# Nanobody design against cytochrome c

The target was cytochrome c from Gammaproteobacteria.

Target sequence: MPYKSKILWIFCSLHWTAVSGSAENNGEQLFLENCAECHQVDGKGIPNIYPALAGNELVQASGEDVALVLIIGRGEMPSFDGAISSEEMASIINYVRNSFGNKGESITGKSIESLQ

Starting nanobody sequence: QVQLVESGGGLVQAGGSLRLSCAASGRNFRYYAMGWFRQAQGKEREFVATILASGRATYYTNSVKGRFTISRDDATNTVYLQMNSLKPEDTAIYYCAAVRIGDLGYPDDEEDFDYWGQGTQVTVSS

Modelled complex:
Amino acid sequence: MPYKSKILWIFCSLHWTAVSGSAENNGEQLFLENCAECHQVDGKGIPNIYPALAGNELVQASGEDVALVLIIGRGEMPSFDGAISSEEMASIINYVRNSFGNKGESITGKSIESLQ
Amino acid sequence: QVQLVESGGGLVQAGGSLRLSCAASGRNFRYYAMGWFRQAQGKEREFVATILASGRATYYTNSVKGRFTISRDDATNTVYLQMNSLKPEDTAIYYCAAVRIGDLGYPDDEEDFDYWGQGTQVTVSS
Repeated sequence: MPYKSKILWIFCSLHWTAVSGSAENNGEQLFLENCAECHQVDGKGIPNIYPALAGNELVQASGEDVALVLIIGRGEMPSFDGAISSEEMASIINYVRNSFGNKGESITGKSIESLQ
Repeated sequence: QVQLVESGGGLVQAGGSLRLSCAASGRNFRYYAMGWFRQAQGKEREFVATILASGRATYYTNSVKGRFTISRDDATNTVYLQMNSLKPEDTAIYYCAAVRIGDLGYPDDEEDFDYWGQGTQVTVSS
């Protein structure tokens, strides 16, 4: 079963060198690093496997409830408690809640700390 | 494991108000979405309202919007349903329900909830 992972490595390396983010908890970059493997880059997930974030009612309704999902984890989705900081969670959540056609109010790392 | 006990039901005249309470026992109440359902005699149990674990997001069936308000108090592990402008068609057994948050959607169907109370009767006379 030969896989050409070297070709993928070369393209991924070039993509990484071309990508630049801000020093201020770049939510898009954090999403790509921690979430996109399952939820996909476009937030559409994989039907019947990984739920869509695009157009998601919970995602748009409450940043705190999204934070609780990240803190607790569920099923195939791991708990991120202790793996990423509350400020990083806030950056990811704010990115997700305002991307993929979603609209949501910003949440702070401090608000997430109070849920932990 | 969560146990739910409803209270506050009774007989009330049309146009009146009642406040239902649901006392939850068990650990980590703050991790649960809570809901209210109702079942009129001879009918299927229907969704009324849900409140997510944070308490910041609520959802209502259309027939109760503007009249009913769901709320929660995590300090007392209690969920409330404030029912105003009651109508005879609101007559039903009202059930409290709970499910651990984790699905990326509003729980608004019977199969979305894992834990159920015994129900409390609300009767609205004309």

None of these binders was made or tested; all structures and binding effects were predicted.

## CDR3 and CDR2 in the starting nanobody

What Arg100Leu did to predicted binding, relative to the starting nanobody, was essentially nothing. The position lay in CDR3 (numbering is sequential along each chain, with no antibody scheme). Neither sequence could be placed reliably on the target, so no contacts were available to interpret the exchange of a charge for a hydrophobic side chain. The starting nanobody remained the parent sequence.

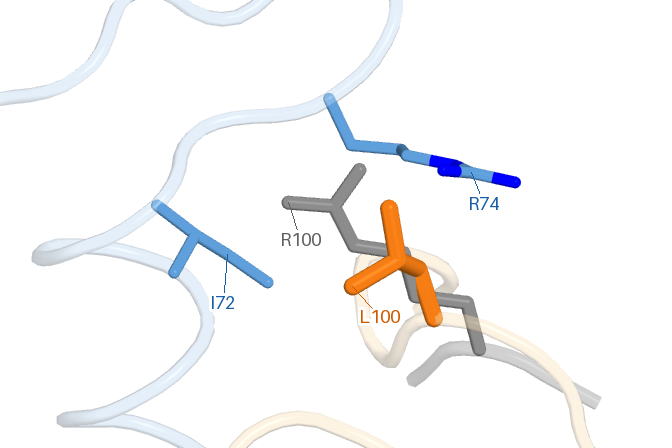
Arg100Leu near target Ile72 and Arg74, with the old side chain in gray, the new one in orange and target residues in blue. Here and below, any dashes link polar atoms that lie close in one sampled model; the text goes by what most predictions agree on, which may be fewer bonds.

With Ser54Arg in CDR2 and Arg100Ala in CDR3, affinity for the target was expected to decrease. The binding geometry was again uncertain, and the loss could not be assigned to either mutation alone. Both were dropped.

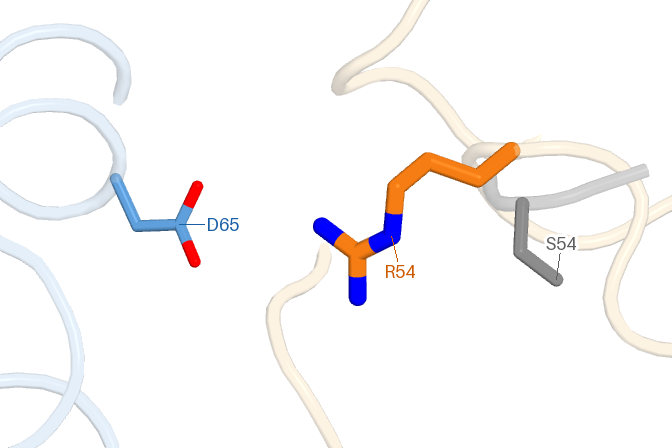
Ser54Arg beside target Asp65, with the old binder laid onto the new pose.

The next design combined Asp103Asn and Tyr106Trp in CDR3, and it was predicted to bind about as tightly as the parent sequence. Unlike the parent, it had contacts that could be described: Trp106 rested against target Glu57, and Asn103 grazed target Leu58 and Arg74. These brought no clear advantage, and neither mutation was kept.

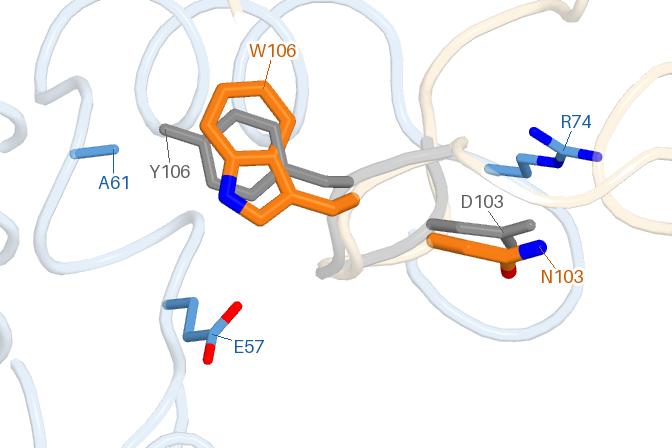
Asp103Asn and Tyr106Trp with target Glu57, Ala61 and Arg74.

## CDR2 and the helix around target Asp65

Ala53Pro in CDR2 was computed to be a probable improvement. Whereas the alanine version had no dependable placement, Pro53 sat against Leu68 on a target helix. Proline offers a compact nonpolar ring and restricts the backbone, so it may have both covered the leucine and steadied the loop. Ala53Pro entered the parent sequence.

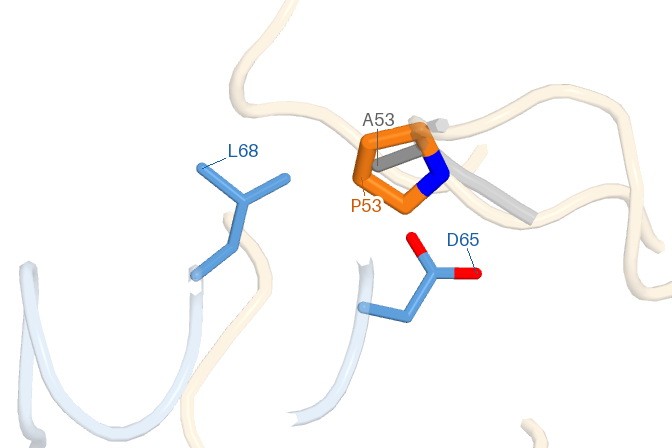
Ala53Pro with target Asp65 and Leu68.

The model said that Ser54Gly, one position along, greatly weakened the interface. In the parent sequence, Ser54 hydrogen-bonded to target Ser62 and Asp65, lay against Glu64, and also bonded to Asp65 through its backbone. With glycine, the nanobody no longer had a reliable pose. Losing the hydroxyl and loosening the backbone probably removed a polar anchor at the start of the helix, and serine was retained.

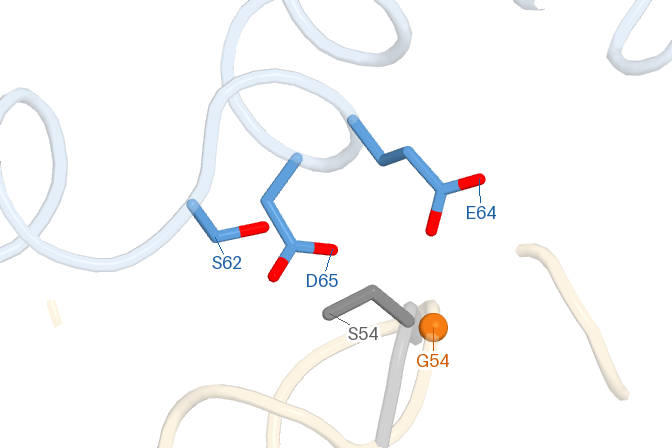
Ser54Gly with target Ser62, Glu64 and Asp65, the variant laid onto the earlier design's pose.

What Leu52Lys did to modelled binding was reduce it sharply. Leu52 of CDR2 had fitted against target Leu58 and Asp65, but the lysine design could not be positioned with confidence. Although a nearby aspartate might seem to invite a positive charge, this spot apparently needed a nonpolar side chain, perhaps because shielding a lysine from water cost too much. Leucine stayed.

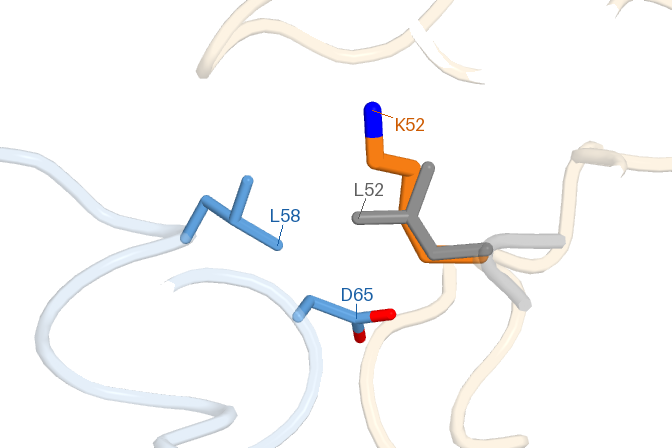
Leu52Lys with target Leu58 and Asp65.

With Ala57Arg, also in CDR2, affinity was predicted to fall steeply. Binder Ala57 had made only light contact with target Ala61, Ser62 and Asp65, yet arginine left the binding mode unresolved. A long, charged side chain may not have fitted so close to the target residues that held binder Ser54, a reminder that light contact need not mean spare room. The mutation was discarded.

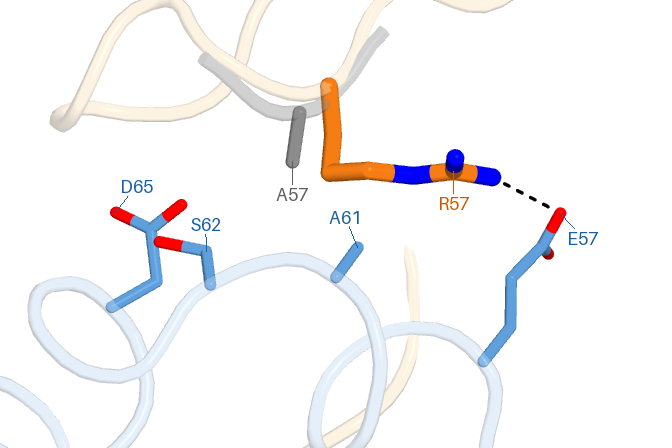
Ala57Arg with target Glu57, Ala61, Ser62 and Asp65.

## Around target Leu68, Ile72 and Arg74

Asp114Glu in CDR3 was evaluated next, and the resulting design was modelled as about as tight a binder as the parent sequence. Both aspartate and glutamate formed a salt bridge with target Arg74. The flexible arginine presumably accommodated the extra methylene group, and with nothing gained, Asp114 remained.

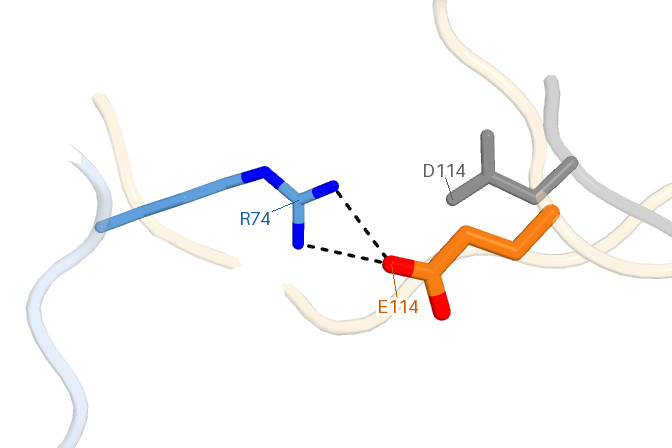
Asp114Glu with target Arg74.

Val99Ala in CDR3 came out of the prediction as a probable impairment. Valine and alanine each only brushed target Arg74, but contacts disappeared elsewhere: binder Arg100 no longer rested on target Ile72, nor binder Leu104 on target Val59. This suggested that the branched valine supported the shape of CDR3 and so acted through its neighbors. Val99 was kept.

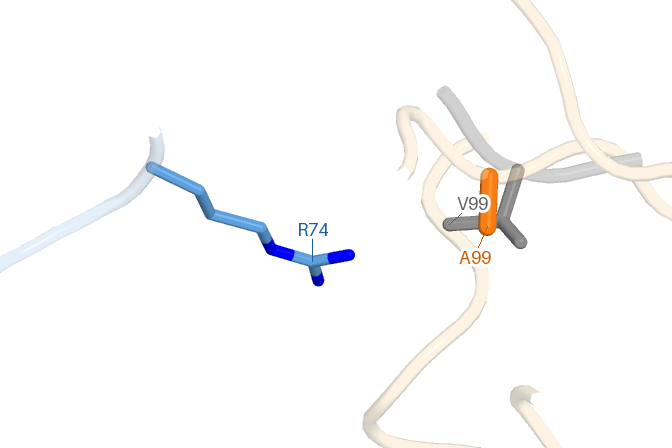
Val99Ala with target Arg74.

According to the model, Arg56Lys in CDR2 together with Asp103Arg in CDR3 greatly strengthened the interface. Neither position made close contact before or after. Arg56 had skimmed target Glu64, and Lys56 skimmed Ala61 and Ser62 as well. Asp103 had lightly touched target Leu58 and Val69, and Arg103 extended that reach to Arg74 and Glu76.

The clearer changes lay elsewhere in CDR3. Binder Ile101 settled against target Leu68, and binder Gly102 gained a backbone-to-backbone hydrogen bond with target Arg74. In exchange, binder Arg100 lost its backbone hydrogen bond to target Arg74, while binder Leu104 lost its backbone hydrogen bond to target Asn56 and its contact with Val59. The loop seemed to have reseated, and the added positive charge may have suited a largely acidic surface. Neither mutation was tried alone, so neither could take the credit, and both joined the parent sequence.

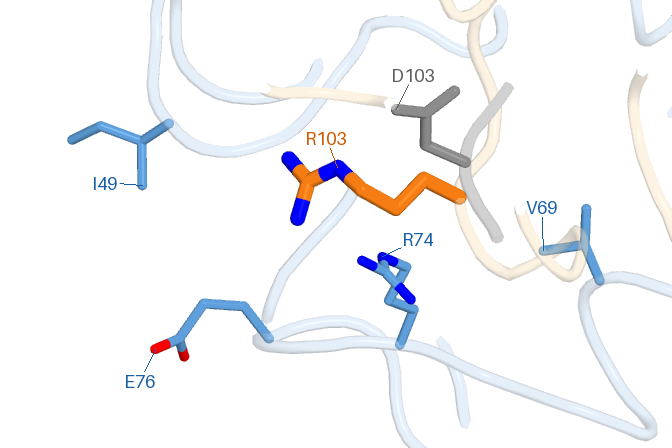
Asp103Arg with target Ile49, Val69, Arg74 and Glu76.

The effect of Tyr31Leu in CDR1, relative to this new parent sequence, was to reduce predicted binding. Tyr31 had lain across target Leu68 and Ile72 and hydrogen-bonded to the backbone of target Leu115. Leucine kept only the Ile72 contact, and closer packing of binder Arg103 against target Arg74 did not compensate. The site appeared to use both the broad ring and the hydroxyl of tyrosine, which was retained.

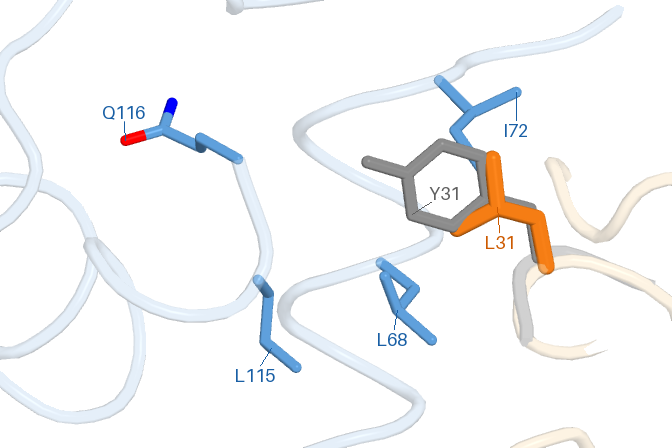
Tyr31Leu with target Leu68, Ile72, Leu115 and Gln116.

In the case of Gly102Met in CDR3, affinity was expected to drop substantially. Methionine lay against target Arg74, but the backbone hydrogen bond that glycine had made to that residue was gone. Binder Ile101 also lost its packing with target Asp65 and Leu68, and binder Tyr31 its hydrogen bond to target Leu115. Glycine probably allowed a close approach or a backbone turn that a bulky residue could not, and it stayed in place.

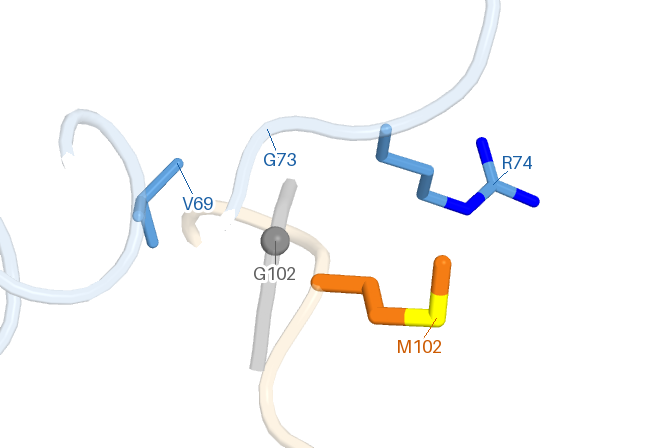
Gly102Met with target Val69, Gly73 and Arg74.

## CDR3 from target Glu57 and Leu58 across to Arg74

The next mutation was Tyr106Ile in CDR3, and the result was a tighter predicted binder than the parent sequence. Both side chains rested against target Glu57 and Leu58, so the direct contacts did not explain the gain. Elsewhere, binder Arg30 gained a hydrogen bond to the backbone of target Ser114, binder Arg103 pressed against target Arg74, and binder Leu104 recovered its backbone hydrogen bond to target Asn56. Meanwhile, binder Ile101 gave up packing with target Asp65 and Val69, as did binder Leu104 with target Val66.

The smaller isoleucine may have let the nanobody settle differently while covering the same patch. Tryptophan had brought no gain here, though it came with another mutation and in an earlier background. Tyr106Ile was carried forward.

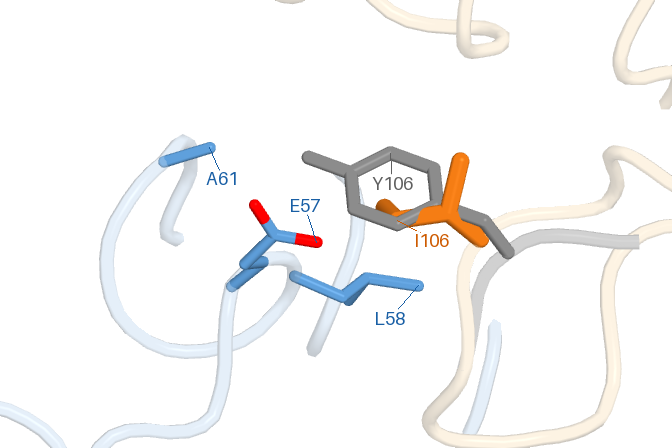
Tyr106Ile with target Glu57, Leu58 and Ala61.

For Asp114Tyr, the computed verdict was a probable impairment. The salt bridge to target Arg74 gave way to a glancing contact. Binder Arg100 regained its backbone hydrogen bond to target Arg74, and binder Ile101 its packing with target Val69, but these did not offset the loss. Since glutamate had been tolerated, the negative charge was probably what mattered at this position. Asp114 was kept.

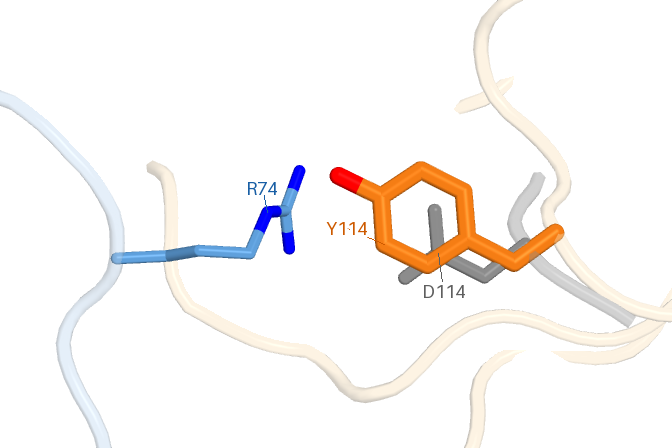
Asp114Tyr with target Arg74.

The model indicated that Gly105Tyr in CDR3 left the interface about as strong as before. Tyrosine, like glycine, only grazed target Leu58, while binder Arg30 lost a hydrogen bond to the backbone of target Leu115. The ring apparently found room but little useful surface to cover, and the mutation was not adopted.

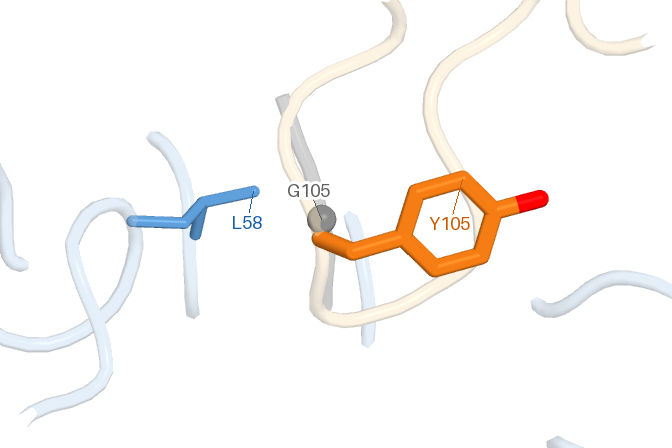
Gly105Tyr with target Leu58.

## The whole interface

The best design carried Ala53Pro, Arg56Lys, Asp103Arg and Tyr106Ile. It was predicted to bind far better than the starting nanobody, and its interface was modelled with confidence.

Final sequence: QVQLVESGGGLVQAGGSLRLSCAASGRNFRYYAMGWFRQAQGKEREFVATILPSGKATYYTNSVKGRFTISRDDATNTVYLQMNSLKPEDTAIYYCAAVRIGRLGIPDDEEDFDYWGQGTQVTVSS

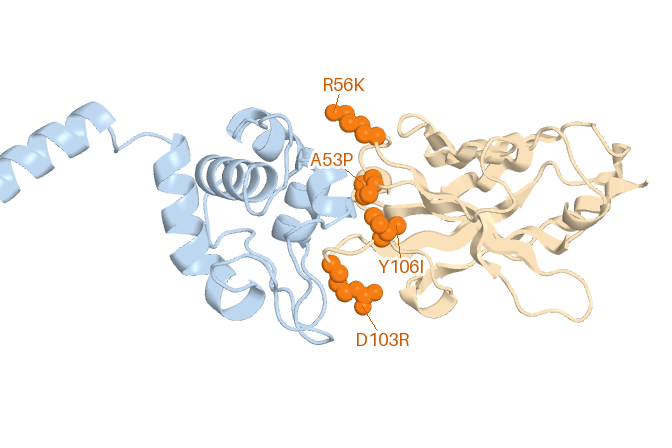
The final complex, with the target in pale blue, the binder in pale orange and the side chains that differ from the start as orange spheres.

The predictions favored a binder that covered the nonpolar patch of target Leu58, Leu68, Val69 and Ile72 and secured its edges with polar contacts. In CDR2, this meant a hydrophobic Leu52, a rigid Pro53, a small residue at 57 and the Ser54 hydroxyl facing target Ser62 and Asp65. In CDR1, Tyr31 supplied aromatic cover and, with Arg30, bonded to the backbone near the target's C terminus.

In CDR3, they favored Val99 as a likely support, aliphatic side chains at 101, 104 and 106, glycine at 102 for backbone pairing with target Arg74, and an acid at 114 for the salt bridge to that same arginine. Lys56 and Arg103 were supported only as a pair. The changes to avoid, as modelled, were a positive charge at 52, long side chains at 57 or 102, a smaller residue at 99, and loss of the serine at 54, the tyrosine at 31 or the negative charge at 114.